Engineer: The target is immunity protein 8 of a polymorphic toxin system from Pseudomonadota: MHLEIKSIFSIELDKEEEPESPKCCCVSIRAQIGIRGKEASEQFNFYAITPEFLLEYPEVRWGRGYLLLPEFSWNEVERMLEKLISGISASSWEDAALRLNSYLEWEFDNYQSVDR

The starting design, our first reference, is a 68-residue minibinder: MMEYYLNKIVDDMYEQYGINKEKVKIAAEEAYEKFKHLNLPDREIARMIFYRVDRYFQDDIYEYKKKR

Co-folded model of the target and the binder:
């Protein structure tokens, strides 16, 4: 099973836009991830955050859902996400999604459909 | 500006899932009414709105993705 990033989006940035302070920022990211060769995808959310931002705006929280990088760039965010998904070895999509959920926030985490 | 962010949310939900733009706009504005009293930057409020909109349409999104 080979995973693929189908799209990547941030409410805070226009296409290919960089933040005003790439060394001090926290940017929310929404990625559609699916299986290579299939149209289907599911959404995984995370934040790209810099250590300088944490020093300026300290908060206490668990670290899941955060990509730490010294300086924001779309190239680095995409490279790291590609590295994560290329390392996933799973026998089913649900298993892959659960493994991704250890790093990111899966849109259907704890979701319960009436028909299930 | 908040209107800019609301339009991005509406367009994304339509482009990704085909969800009616007016329905998304209503849900996003309702979420904004809940969050507008917070003393936060518009971009942070927009994140919260988007998350709430995702949850509001989660059944529709699930059904859309299940068919694909």
């Amino acid at each position: 099973m080979h995973l693929e990033i189908k799209s990547i989006f941030s409410i805070e940035l226009d296409k290919e836009e960089e933040p005003e302070s790439p060394k001090c920022c926290c940017v929310s990211i929404r990625a559609q991830i699916g299986i290579r060769g299939k149209e289907a995808s599911e959404q995984f959310n995370f934040y790209a955050i810099t250590p300088e931002f944490l020093l300026e705006y300290p908060e206490v929280r668990w670290g899941r859902g955060y990509l730490l990088l010294p300086e924001f760039s779309w190239n680095e965010v995409e490279r790291m996400l590609e590295k994560l998904i290329s390392g996933i070895s799973a026998s089913s999509w649900e298993d892959a999604a659960l493994r991704l959920n250890s790093y990111l926030e899966w849109e259907f985490d704890n979701y319960q459909s009436v028909d299930r | 500006m908040m209107e800019y962010y609301l339009n991005k949310i509406v367009d994304d939900m339509y482009e990704q899932y085909g969800i009616n733009k007016e329905k998304v706009k209503i849900a996003a504005e309702e979420a904004y009414e809940k969050f507008k009293h917070l003393n936060l930057p518009d971009r942070e409020i927009a994140r919260m709105i988007f998350y709430r909109v995702d949850r509001y349409f989660q059944d529709d999104i699930y059904e859309y993705k299940k068919k694909r």

Where does it sit?

Analyst: Its first and third helices lie against the target's strands around F9 and R30, the I11 to D14 loop, and the stretch from E105 to Y111. Every structure and binding outcome here is computed rather than measured.

Engineer: Do the binder replacements Y4->N and K65->Y strengthen or weaken the complex?

Analyst: They are predicted to weaken it greatly. In helix 1, Y4 hydrogen-bonds to target D14. In helix 3, K65 bonds to target Q32 and S41 and pairs with E107, a salt bridge tyrosine cannot make. The mutant has no reliable pose, so its contacts are unknown.

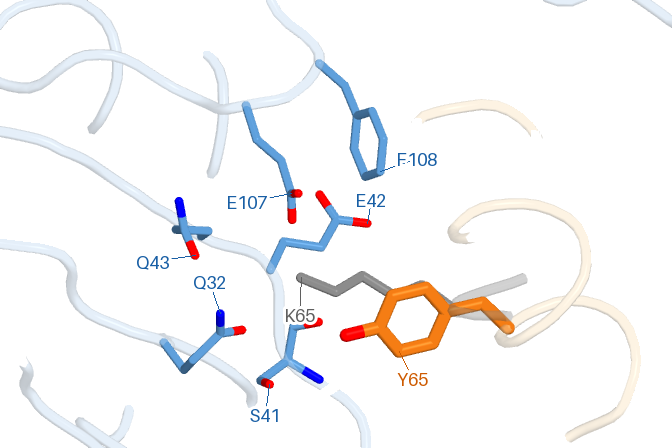
K65->Y overlaid on the earlier pose near target Q32, S41 and E107, with the old side chain gray, the new orange and target residues blue. Here and below, any dashes link polar atoms that lie close in one sampled model; the text goes by what most predictions agree on, which may be fewer bonds.

Engineer: Do I61->E and E63->R, in helix 3, loosen or tighten the grip?

Analyst: They loosen the predicted grip sharply, leaving no trustworthy placement. E63->R should relieve repulsion from target D115, but I61 grazes target E107 and F108, where a negative charge may be unwelcome.

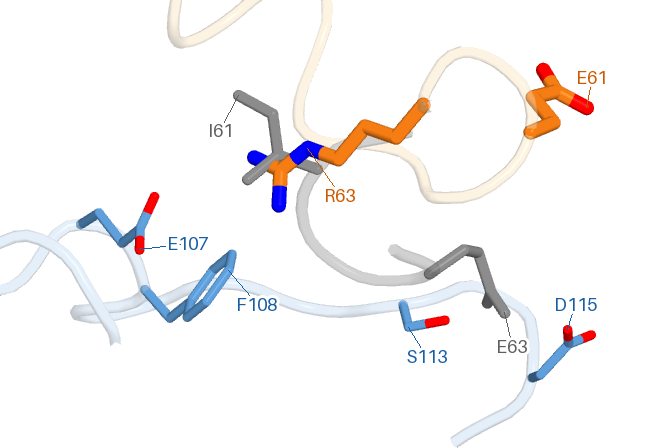
I61->E and E63->R overlaid on the earlier pose near target E107, F108 and D115.

Engineer: Does binding get worse or better with K8->R and R43->P?

Analyst: Far worse, the prediction says, with no dependable pose. K8 bonds to the target backbone at S10, I11 and L13 and pairs with D14. Arginine may fit that niche poorly, or proline may distort helix 3.

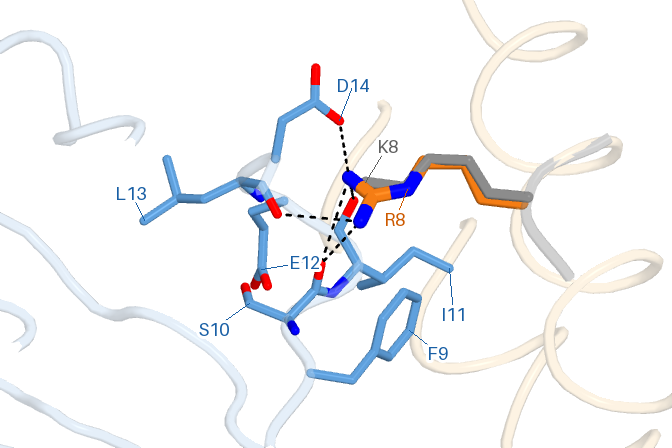
K8->R beside target F9 through D14.

Engineer: What's the verdict on Q58->W and Y62->E?

Analyst: Unfavorable: much weaker predicted binding. Both original residues rest against target F108 and Y111, and Q58 bonds to the backbone of target E107. The mutant cannot be placed confidently, but glutamate seems ill suited to that aromatic patch.

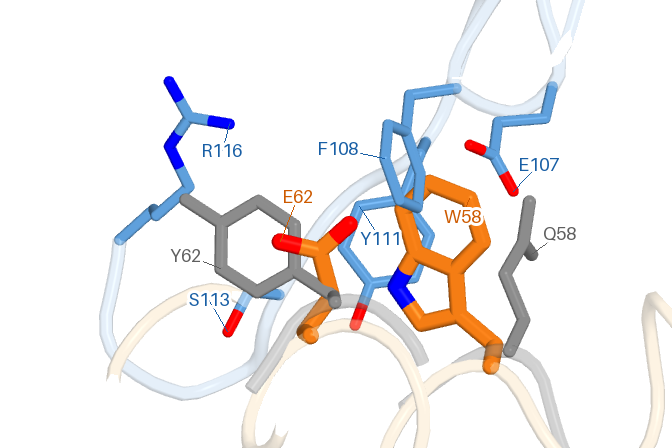
Q58->W and Y62->E overlaid on the earlier pose near target E107, F108 and Y111.

Engineer: Would swapping the reference for the K8->I, D54->E mutant improve it?

Analyst: No, it is a large predicted setback, with an uncertain pose. Isoleucine cannot supply K8's hydrogen bonds or charge. Glutamate keeps the charge that pairs D54 with target R30, so I suspect position 8, though neither replacement is isolated.

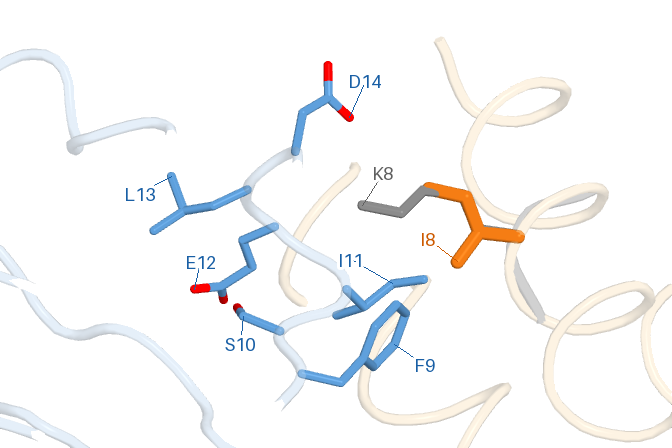
K8->I overlaid on the earlier pose near target S10, I11 and D14.

Engineer: Do R47->K and D54->L strengthen or weaken the complex?

Analyst: They weaken the modelled complex severely, and no convincing pose emerges. R47 pairs with target E12 and touches C26, S28 and Y47 there. Lysine may not reproduce that fit, and leucine cannot form a salt bridge with target R30.

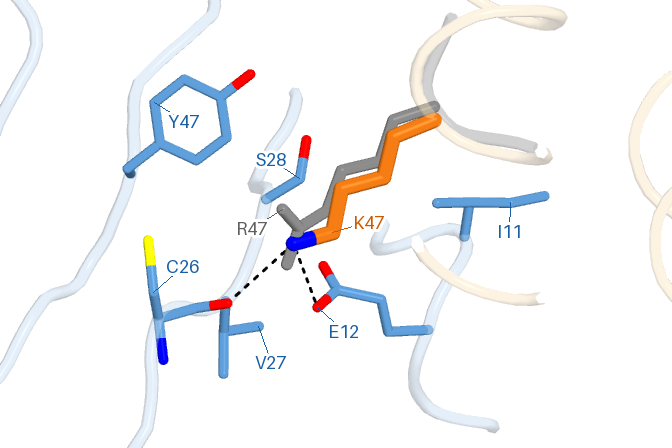
R47->K near target E12, C26, S28 and Y47.

Engineer: What do D12->Y and Y17->P do to the grip?

Analyst: They tighten it, by prediction. In helix 1, D12 only brushes target R30, whereas Y12 lies against target F9 and hydrogen-bonds to Q32 and Q43. That plausibly outweighs losing the bond from loop residue Y17 to target Q32. Both replacements enter the reference.

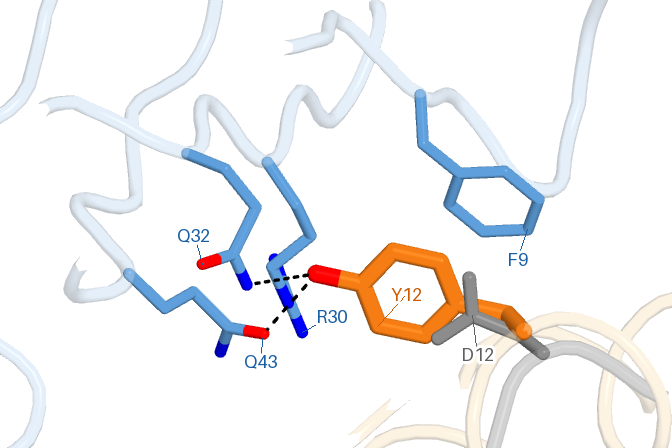
D12->Y near target F9, R30, Q32 and Q43.

Engineer: Is binding worse or better with I61->R and K65->Y?

Analyst: Far worse, as modelled. R61 trades contact with target F108 for a salt bridge to E107. Y65 rests on target E42, abandoning S41, E107 and F108, and binder K66 loses its bridge to target E42. The new pairing apparently cannot compensate.

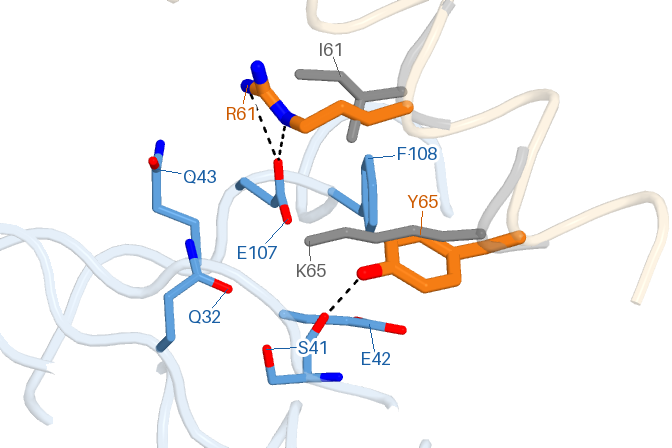
I61->R and K65->Y near target S41, E42, E107 and F108.

Engineer: What's the verdict on D54->E and R68->Q?

Analyst: Favorable: stronger predicted binding, so both are carried forward. E54 engages target R30 and Q43 just as D54 does, and terminal position 68 has no lasting contact either way. The contacts do not explain the gain.

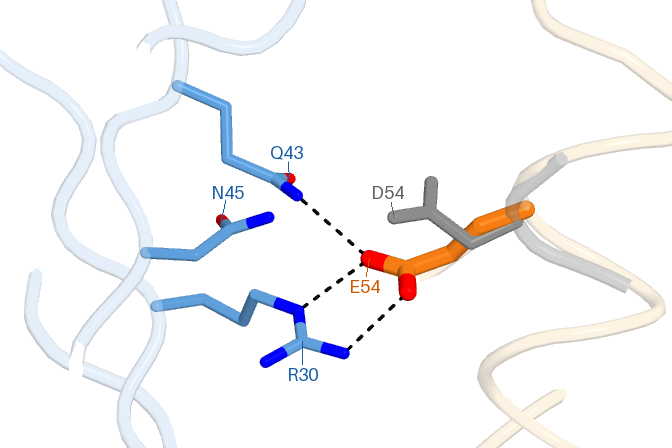
D54->E near target R30, Q43 and N45.

Engineer: Would adopting Q58->R and K65->R improve the reference?

Analyst: No, a major setback is predicted. R58 adds a bond to the backbone of target D109, but R65 loses the bridge to target E107, and binder K66 loses target E42, E94 and F108. Disrupting those charge pairs may be the cost.

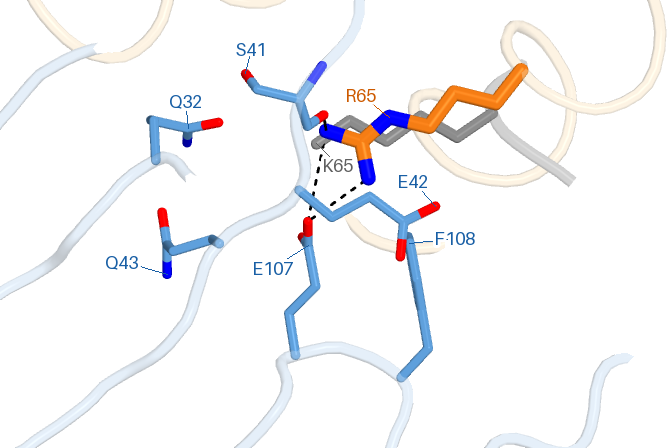
K65->R near target S41, E42, E107 and F108.

Engineer: Does K65->R with E54->D strengthen or weaken the complex?

Analyst: It weakens it greatly in the prediction. D54 retains target R30 and Q43. R65 switches its bridge from target E107 to E42, while binder K66 loses both of its bridges. Undoing the earlier replacement at 54 may also contribute.

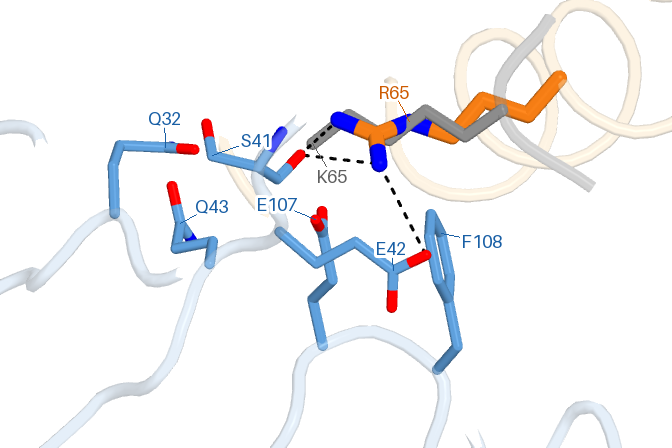
K65->R beside target E42, E107 and F108.

Engineer: Do I9->V and R43->K loosen or tighten the grip?

Analyst: Neither, the predicted grip is essentially unchanged, and the reference stays. V9 still touches target I11, though binder Y5 no longer does, and K43 only skims target E12, where R43 packs. Those edge contacts seem dispensable.

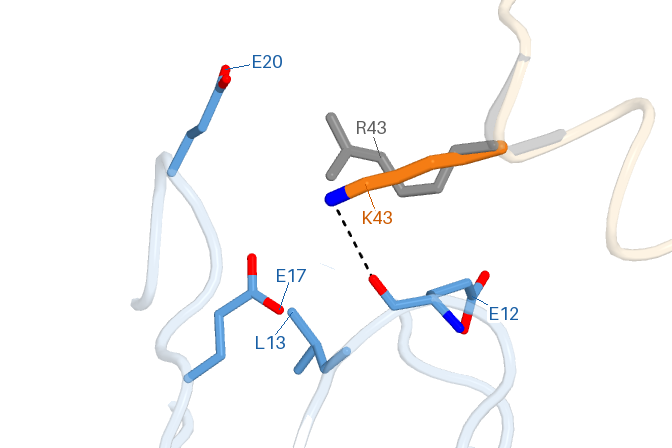
R43->K near target E12 and E17.

Engineer: Does binding get worse or better with F50->L and K65->R?

Analyst: Worse, by prediction. In helix 3, F50 covers target F9, I11 and R30, while the smaller leucine reaches only R30. R65 keeps the bridge to target E107 but leaves F108, and binder K66 again loses its bridges. Either replacement could be responsible.

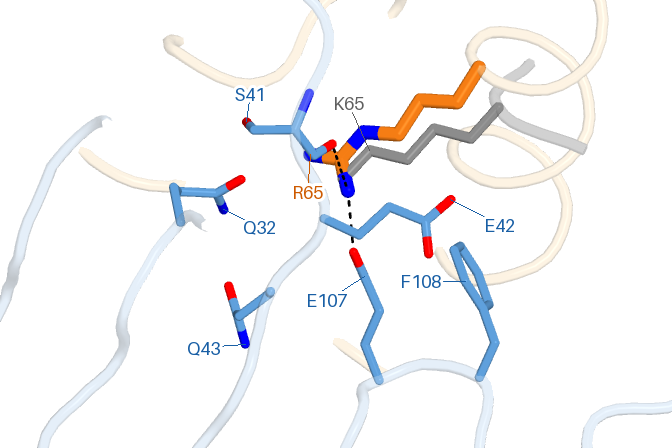
K65->R among target S41, E42, E107 and F108.

Engineer: And the verdict on F50->M with K65->R?

Analyst: Unfavorable: weaker computed binding. Methionine preserves phenylalanine's partners, yet R65 again leaves target F108 for E42, and binder K66 loses its bridges. That loss recurs in every R65 mutant, which points toward arginine without isolating it.

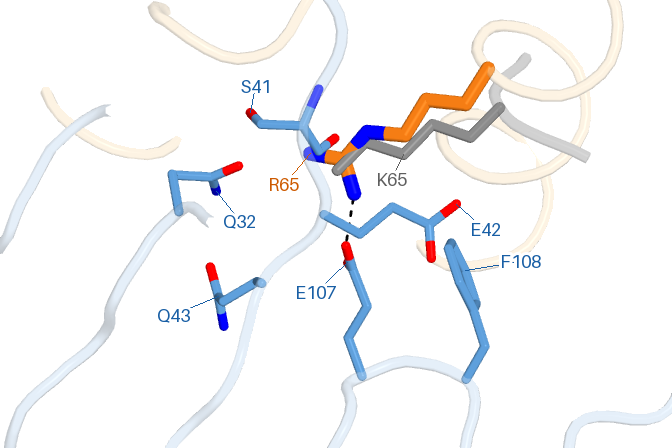
K65->R with target S41, E42 and F108.

Engineer: Would switching to E54->I and Y62->N be an improvement?

Analyst: No, a large setback is expected, and the pose is unresolved. Isoleucine cannot replace E54's polar bonds to target R30 and Q43, and asparagine lacks the ring Y62 lays against target F108 and Y111. Both losses may matter.

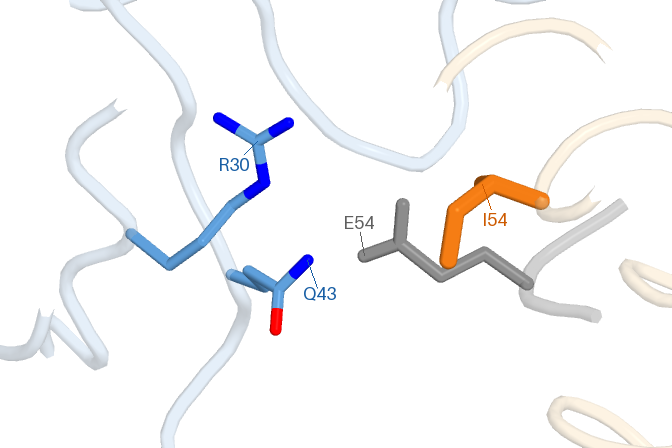
E54->I near target R30 and Q43.

Engineer: Do F50->L and Q58->I strengthen or weaken the complex?

Analyst: They strengthen the predicted complex, and this mutant becomes the reference. I58 gives up glutamine's bond to the target backbone but nestles against E107, F108 and Y111, where a nonpolar side chain plausibly suits the rings. L50 loses target F9 and I11, while binder R47 regains target S28 and Y47, and binder Y51 bonds to target E105. The credit cannot be divided.

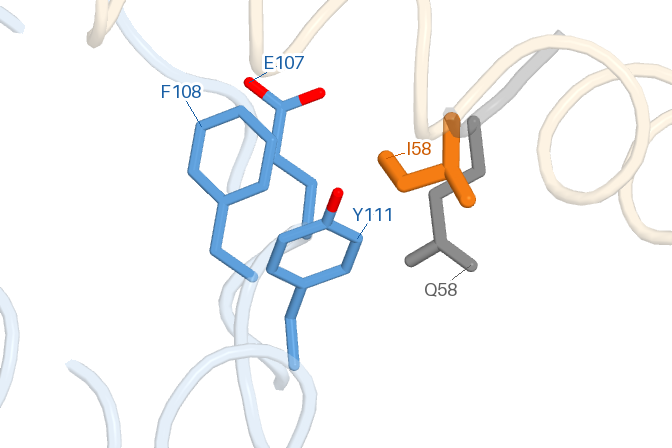
Q58->I near target E107, F108 and Y111.

Engineer: How do Y12->S and R47->N affect the grip?

Analyst: They loosen it, as modelled. S12 keeps target F9 but loses R30, Q32 and Q43. N47 hydrogen-bonds to target E12, without arginine's salt bridge or its other partners. Both side chains are probably too short.

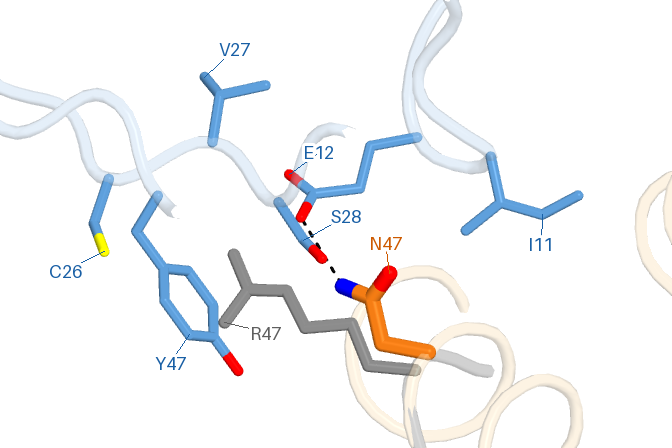
R47->N near target E12, C26, S28 and Y47.

Engineer: Which design is best overall?

Analyst: The one carrying D12->Y, Y17->P, F50->L, D54->E, Q58->I and R68->Q, predicted to bind far better than the start, with a confident interface: MMEYYLNKIVDYMYEQPGINKEKVKIAAEEAYEKFKHLNLPDREIARMILYRVERYFIDDIYEYKKKQ

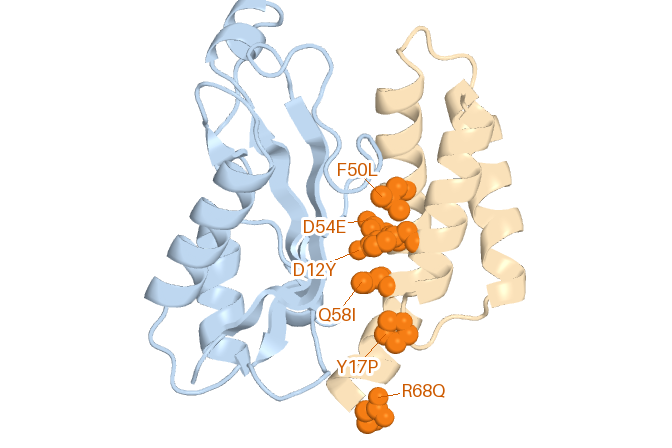
The final complex, with the target pale blue, the binder pale orange and side chains that differ from the start as orange spheres.

Engineer: What does this target want from a binder?

Analyst: The replacements come in pairs, so individual preferences are inferred. On helix 1, the predictions favor lysine at 8 for the target's loop backbone and D14, and tyrosine at 12 to span target F9, Q32 and Q43. On helix 3, they favor complementary charges: arginine at 47 for target E12, glutamate at 54 for target R30, and lysines at 65 and 66 for target E107, E42 and E94. Isoleucine at 58 and tyrosine at 62 cover target F108 and Y111.

Binder positions 9, 43 and 50 appear to tolerate conservative replacements. The predictions argue against arginine or tyrosine at 65, nonpolar residues at 54, new charges beside the aromatic patch, shortening 12 and 47, and replacing K8 or Y62.